The target is a putative thioredoxin from Alteromonadales, and the sequence shown may be one domain of it: MRKILTMLLLSLSVCVLSACKEEIVAIDKVAPSLAAVDLQGQQVDFHDYPESVKYLFFWSINCGGCLAELPMLEQLSQQYQSTLSIVSINVDTDIVALQTLAKKYGLSFRMLQDQLQITQERYRIIGTPTAFIIDKQGIIREAFQGMMSHAALRDFIETALNKYSNVEIESKDF
The starting design is a minibinder of 72 residues: MKKSLKELFLEFKKENPDKEIKVPQSNGETVEMNEDFLEDFTDAEFEMFIDMIEDLGVPVSEFDSFKEWLNQ

Co-folded model of the target and the binder:
């Protein structure tokens, strides 16, 4: 009886450990939820963007390569308002400094602060810039680490819009 | 006809080929601001980028050399 109980406790522990692996970010998997706040301090989720392809962009204020991409990201955000949602996640800058930056440079795309560093941990961020394409169903379809030229960035986003923005979601009648 | 900041930067590079302006990334790597880097910047986008670099104090190598060259 004691040996059977010990074996049951060991098997239960193994099952618990296996459940933790489902949070690992990967292509063709459900995107981890966001744990970041907007510039008004409100939590944002992918449910706020059900009709768009998401460009999830992790960046730092001290990352010159990140800053080089911001003008093109603003242009693409304006050009593709109905099909693209740029969701930028700043990894290291307080909310007041981000508000000042967004106002001064006219950056209108969504700018989130990862105050507790939880979102960057969930996405396994090891450097910036890092980006993900998330489709309308919340699935990670593409990922890229490092700076892109403006031409490469435009191609990356426009290719993703061509692949994922015109896909009709089959509605299930309830 | 006033030269754009991007045109001035390309002139600086031509006159100072030994000065590599390198933009940092968070992983400790750098990217050189050369013709390939600048290829698809509009003049306005380049001005915005340079203003952000200066305003935020991003440690770009040899950037002071370019700024000094501009002010001659």
Every structure and every binding effect described here was computed, not measured in a laboratory.

The first variant carried F41M + D51S, and it was predicted to improve binding over the starting design. Residue 41 sits in a loop of the binder. Phe41 had touched the target's Ala68 and His150, while Met41 kept only the His150 contact. Residue 51 is on the binder's second helix, where Asp51 lay against the target's Tyr105 and hydrogen-bonded to it through both side chain and backbone. Ser51 did all of this too, without the negative charge. Nearby, the binder's Met52 gained a backbone hydrogen bond to Tyr105, and Asp40 lost its bond to the backbone of Ala151. One possible reading is that a small, neutral polar group suits Tyr105 better than a charged one, but the two substitutions were made together and the gain can't be assigned to either. Both were carried forward into the parent sequence.

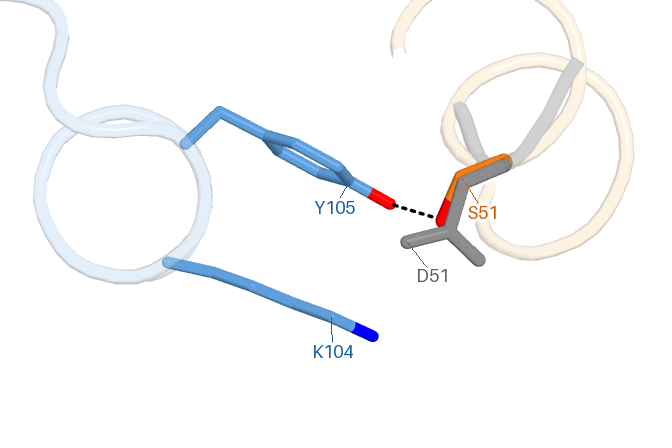
The D51S substitution beside the target's Lys104 and Tyr105, with the old side chain in gray, the new one in orange and the target's residues in blue. These views use one predicted model apiece and draw its polar contacts as dashes; the text counts only contacts that most of the models share.

Next came F49G, which was expected to be a far weaker binder than the parent sequence. Phe49, on the second helix, rested on the target's Leu67 and Ala68, two nonpolar residues on a target helix. Glycine has no side chain to put there, and all that remained was a faint contact with Pro71. The likely reason for the large drop is simply the loss of a big hydrophobic group from a hydrophobic patch. Phe49 stayed.

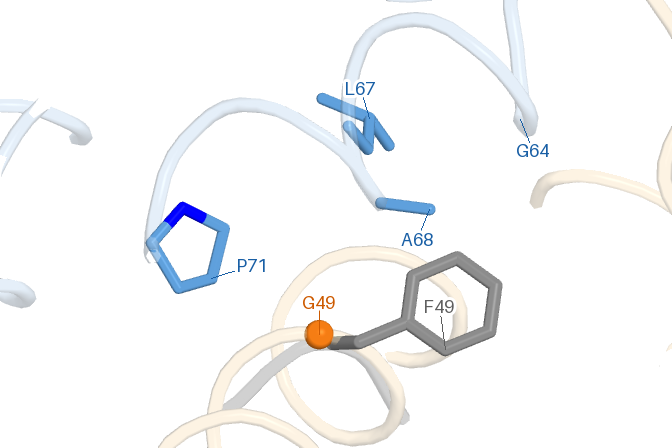
The F49G substitution, with the target's Gly64, Leu67, Ala68 and Pro71.

M48R was tried on the same helix, and its predicted effect was negative. Met48 had been in contact with three target residues: Pro71, the ring of Tyr105, and Leu107. Arg48 kept only slight contact with the first two and lost Leu107. Methionine is flexible and nonpolar, whereas arginine carries a full positive charge, which probably gains little from surroundings like these. The parent sequence kept Met48.

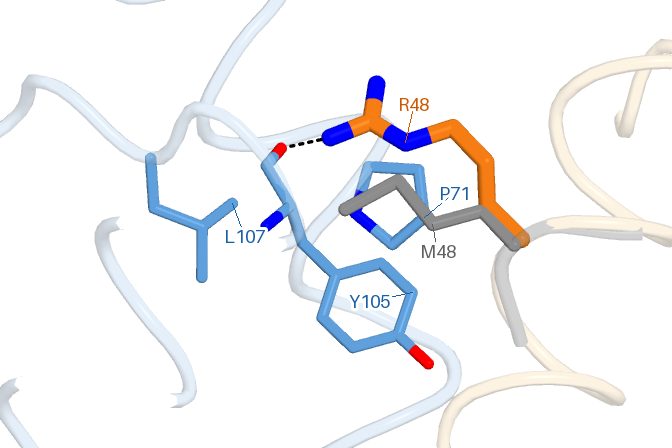
The M48R substitution near the target's Pro71, Tyr105 and Leu107.

The following variant paired S51G + V58A, and it was predicted to impair binding. At position 51, glycine kept the backbone hydrogen bond to the target's Tyr105 but lost the one made by the serine side chain, along with the contact against the ring. Val58, in a loop after the second helix, had touched the target's Asn62; Ala58 made only weak contact with Ile61 and Leu67 instead. The binder's Asp55 moved into closer contact with Lys104 and Tyr105, which evidently did not compensate in the prediction. Both substitutions removed side-chain bulk, a plausible cause of the loss, though their shares can't be separated. Neither was kept.

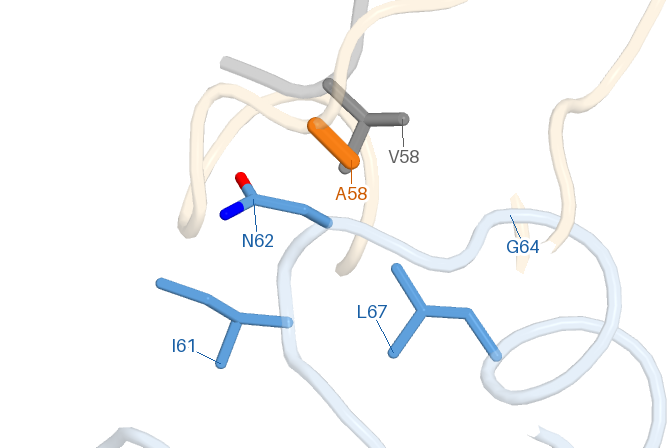
The V58A substitution, with the target's Ile61, Asn62, Gly64 and Leu67.

F49Y + S51V was also expected to be a weaker binder than the parent sequence. Tyr49 held on to Leu67 and Ala68 of the target and added contact with Gly64, including a hydrogen bond to its backbone. Val51 still touched Tyr105 but made no hydrogen bond to it, from side chain or backbone. The neighboring Met52 lost its contact with Leu70 and its own backbone bond to Tyr105. Valine can't hydrogen-bond through its side chain, so the lost polar contacts with Tyr105 may have outweighed what Tyr49 gained. Since the two changes came as a pair, that remains a guess. The parent sequence was unchanged.

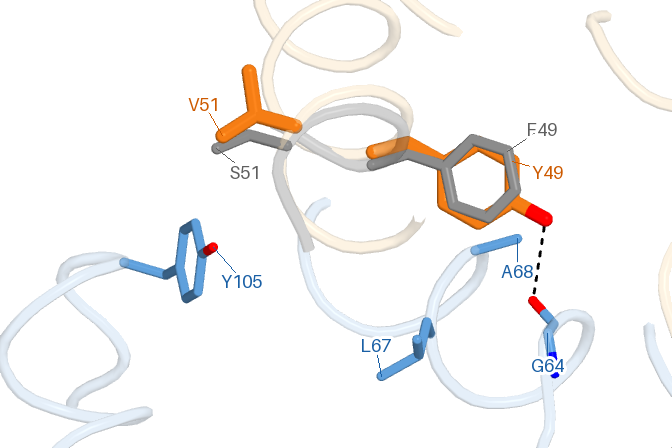
The F49Y and S51V substitutions, with the target's Gly64, Leu67, Ala68 and Tyr105.

With M52L, predicted binding was essentially unchanged. Met52 is on the second helix, and in the parent sequence it reached five target residues: Leu67, Leu70, Pro71, Leu101 and Tyr105. It also made a backbone hydrogen bond to Tyr105. Leu52 kept Leu67, Leu101 and Tyr105 but gave up the other two contacts and the bond. Leucine is of similar size and just as nonpolar, which may be why the shorter contact list cost nothing in the prediction. With no gain to justify a swap, Met52 remained.

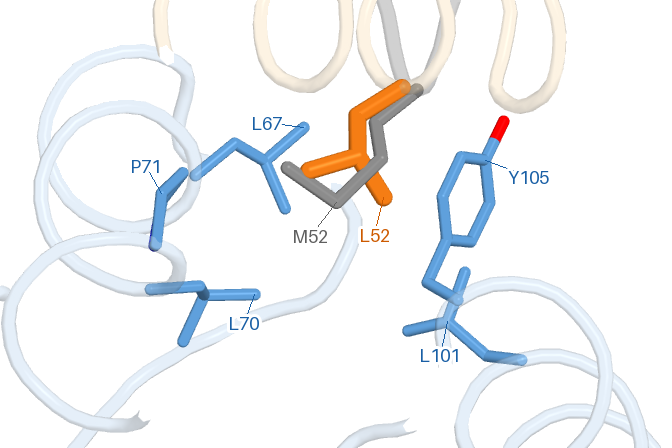
The M52L substitution among the target's Leu67, Leu70, Pro71, Leu101 and Tyr105.

V23A + F37D moved to the other side of the interface, and the variant was predicted to impair binding. Val23, on the binder's first strand, touched the target's Gly64, and the smaller Ala23 still did. Phe37, in a loop, had lain against Ala68 and Met147; Asp37 touched Met147 and Ser149 but no longer reached Ala68. Around them, Met33 picked up contact with Met147, Met41 with Ala68, and Asp40 a hydrogen bond to Ser149. On the debit side, Pro24, Gln25 and Ser26 each lost a hydrogen bond, to Gly65, Met147 and Thr128 respectively. Trading a large aromatic group for a charged one next to nonpolar residues is a likely contributor, but V23A can't be ruled out. Both positions went back to Val23 and Phe37.

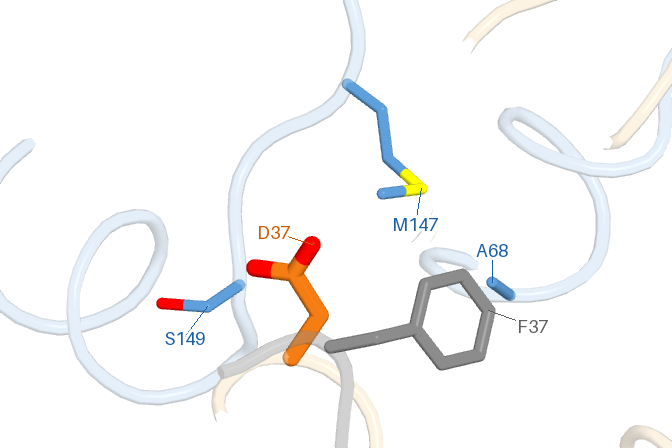
The F37D substitution, with the target's Ala68, Met147 and Ser149.

The variant M48L + M52A was expected to be a far weaker binder. Leu48 lost Pro71 and Leu107 and made only light contact with Lys104 and Tyr105. Ala52 kept Tyr105 alone out of the five target residues that Met52 had reached, and its backbone bond was gone as well. Ser51, between them, turned from Tyr105 to a hydrogen bond with Lys104. Two sizeable nonpolar side chains had shrunk or shifted at once, and the loss of hydrophobic contact probably explains much of the drop. M52L alone had made no difference, so alanine's small size is a suspect at position 52, but M48L was never tested by itself. The parent sequence retained both methionines.

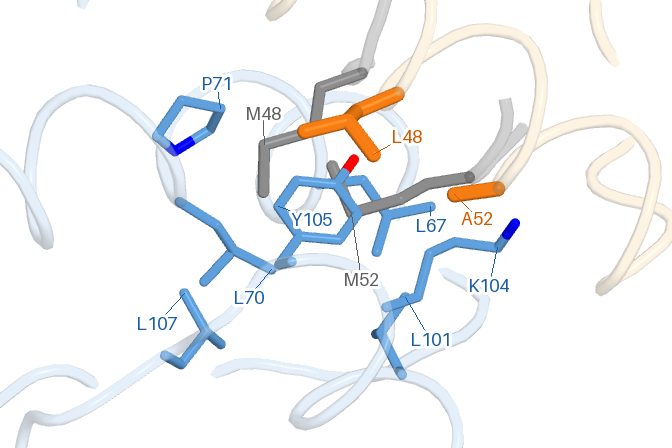
The M48L and M52A substitutions, with the target's Leu67, Leu70, Pro71, Leu101, Lys104, Tyr105 and Leu107.

D55E left predicted binding about where it was. Asp55, on the second helix, formed a salt bridge with the target's Lys104 and a hydrogen bond to Tyr105. Glu55, one carbon longer, made both of these and also lay along Lys104, while Met52 lost its backbone bond to Tyr105. Both side chains carry the same negative charge, the feature that matters most opposite a lysine, so a similar result is reasonable. Asp55 was retained.

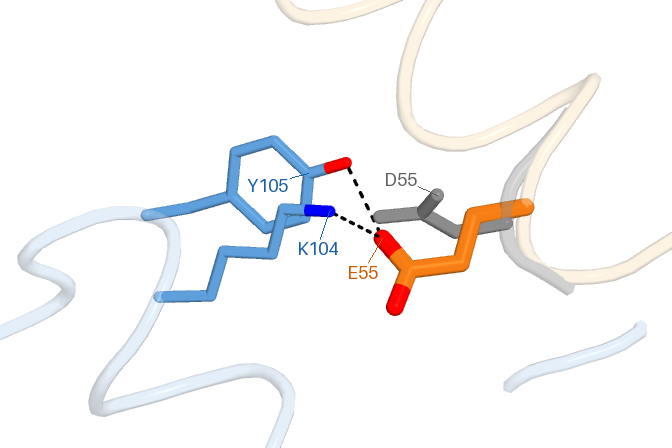
The D55E substitution facing the target's Lys104 and Tyr105.

N27L + F49L also gave no real change in predicted binding. Asn27, in the loop after the first strand, had only slight contact with the target's Gly127, and Leu27 had equally slight contact with Ile126. Leu49 touched the same two residues as Phe49, Leu67 and Ala68. Elsewhere, Ser26 lost two of its hydrogen bonds to Thr128 while gaining contact with Gly127, and Val31 lost Met147. A plausible inference is that leucine is large and nonpolar enough to stand in for phenylalanine at position 49, although an effect of N27L could be hidden in the total. Neither substitution was adopted.

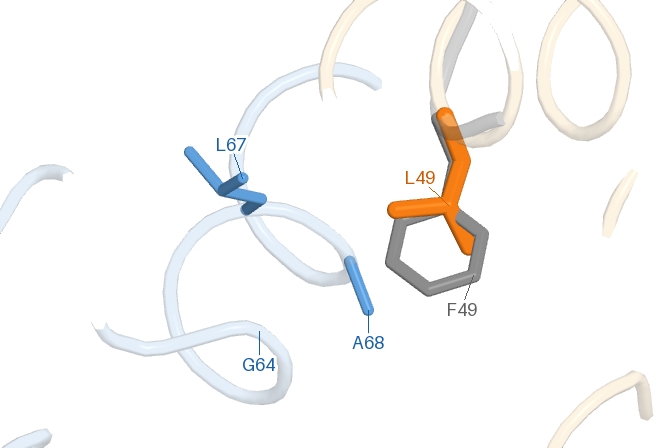
The F49L substitution, with the target's Gly64, Leu67 and Ala68.

For D40S, the predicted effect was neutral. Asp40 is a loop residue that touched the target's His150 and Ala151. Ser40 touched both too, and its side chain added a hydrogen bond to the backbone of His150; Phe37 also gained contact with Ser149. These extra contacts brought no predicted benefit, and the contacts don't say why. The charge at this position seems to matter little. Asp40 stayed in place.

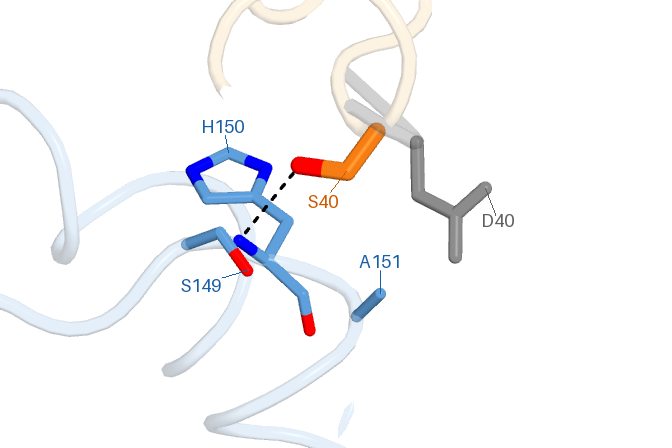
The D40S substitution, with the target's Ser149, His150 and Ala151.

One position earlier in the same loop, E39P was predicted to impair binding. Glu39 had rested against the target's Ala151, and Pro39 made no lasting contact with the target at all. Proline is also rigid and has no backbone N-H to offer, so it may have suited this stretch of loop poorly. Glu39 was restored.

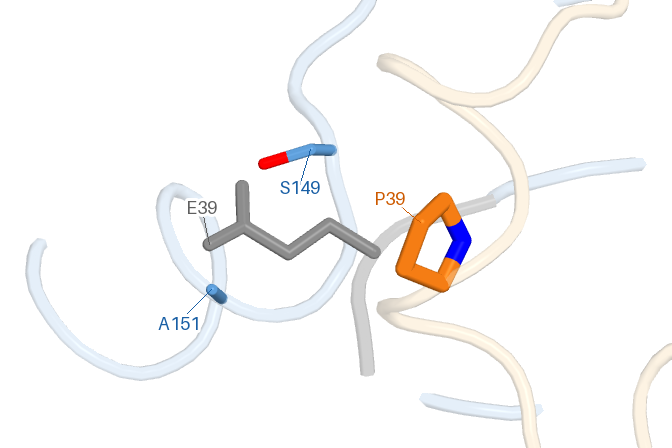
The E39P substitution, with the target's Ser149 and Ala151.

S26G was expected to be a stronger binder than the parent sequence. Ser26 follows the first strand and was bound closely to the target's Thr128, through paired backbone hydrogen bonds, side-chain hydrogen bonds and direct contact. Gly26 necessarily gave up everything the side chain did, but it kept the backbone pairing and made a backbone hydrogen bond to Thr128. Val31 lost its contact with Met147. On paper this is a net loss of contacts, so the list doesn't explain the gain; glycine's flexibility may have let the backbone pair more comfortably. Gly26 joined Met41 and Ser51 in the parent sequence.

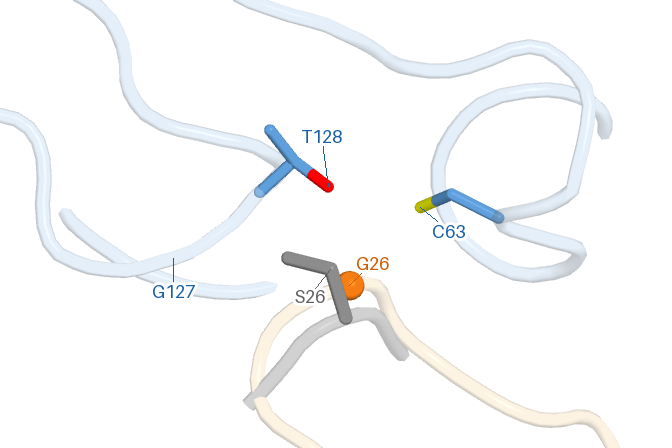
The S26G substitution, with the target's Cys63, Gly127 and Thr128.

I53Y, on the second helix, was predicted to weaken binding by a large margin. Ile53 had only light contact with the target's Gly64 and Leu67. Tyr53 pressed more firmly on Gly64, yet Glu39, off in its loop, lost its contact with Ala151. The added contact clearly did not help, and tyrosine's bulk may simply have been too much for this spot. The contacts alone don't account for so large a drop. Ile53 was kept.

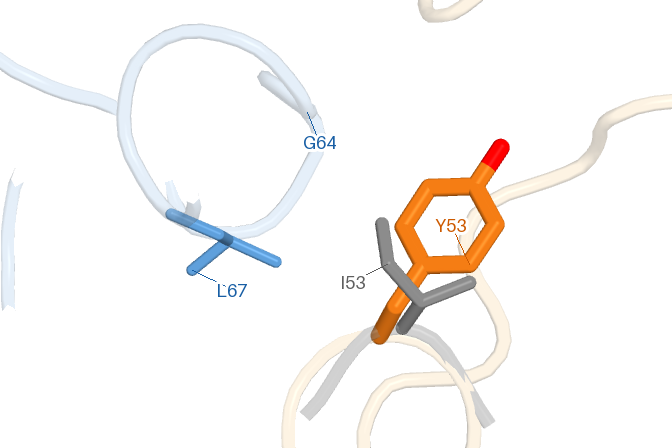
The I53Y substitution, with the target's Gly64 and Leu67.

M52L was then tried again, now alongside Gly26, and once more predicted binding hardly moved. Leu52 again kept Leu67, Leu101 and Tyr105 and gave up Leu70, Pro71 and the backbone bond to Tyr105. This time Val31 regained contact with Met147. The repeat supports the earlier inference that leucine, nonpolar and of similar size, is an adequate substitute here. Met52 remained in the parent sequence.

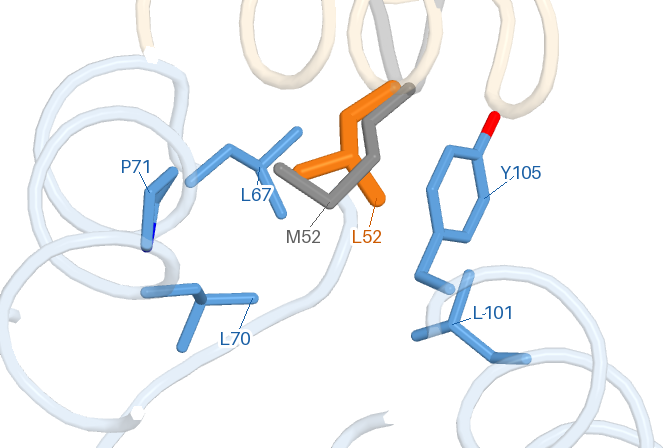
The M52L substitution in the Gly26 background, with the target's Leu67, Leu70, Pro71, Leu101 and Tyr105.

With E45Q, the predicted effect was positive. Glu45 is on the second helix, where it touched the target's Pro71 and His150 and hydrogen-bonded to His150. Gln45 preserved all of that and added a hydrogen bond to the target's Gln75. Val31 regained Met147, and Glu39 formed paired backbone bonds with Ala151. Glutamine is the same size as glutamate but uncharged, and the extra polar contact is a likely part of the improvement. Gln45 was carried forward.

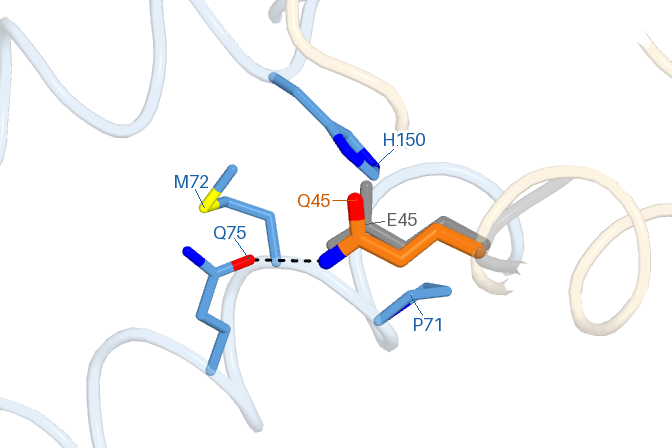
The E45Q substitution, with the target's Pro71, Met72, Gln75 and His150.

That variant was the best of the run, and it is predicted to bind far better than the starting design. It carries S26G + F41M + E45Q + D51S: MKKSLKELFLEFKKENPDKEIKVPQGNGETVEMNEDFLEDMTDAQFEMFISMIEDLGVPVSEFDSFKEWLNQ

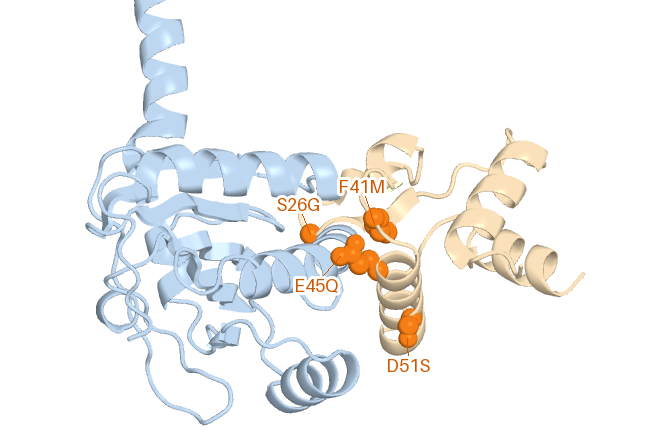
The whole complex, with the target in pale blue, the binder in pale orange and the side chains that differ from the starting design as orange spheres.

What the predictions favor for this target is a binder helix with a nonpolar face and a few well-placed polar groups. Positions 48, 49 and 52 carry the hydrophobic part, against Leu67, Ala68, Pro71, Leu101 and Tyr105. Position 49 needs a large nonpolar side chain: phenylalanine served well, leucine appeared equivalent, and glycine was very costly. Position 52 accepts methionine or leucine, while alanine is suspect, having been tried only together with M48L. At position 48, methionine is the safe choice and arginine is best avoided.

The polar positions are more particular. Position 55 should carry a negative charge to meet Lys104, and aspartate and glutamate did equally well. Position 51 seems to favor a small side chain that can hydrogen-bond to Tyr105; serine was in an improved pair, and glycine and valine were in weaker ones, so this lesson is tentative. Position 45 favors neutral glutamine over glutamate, within reach of Gln75 and His150.

In the loops, glycine is favored at position 26, where backbone pairing with Thr128 persists without a side chain. Proline is best avoided at position 39, and position 40 tolerates either aspartate or serine. Phe37 is worth keeping near Ala68 and Met147, though its replacement by aspartate was tested only alongside V23A. Finally, position 53 is a poor place for a bulky tyrosine: more contact with the target did not mean better predicted binding.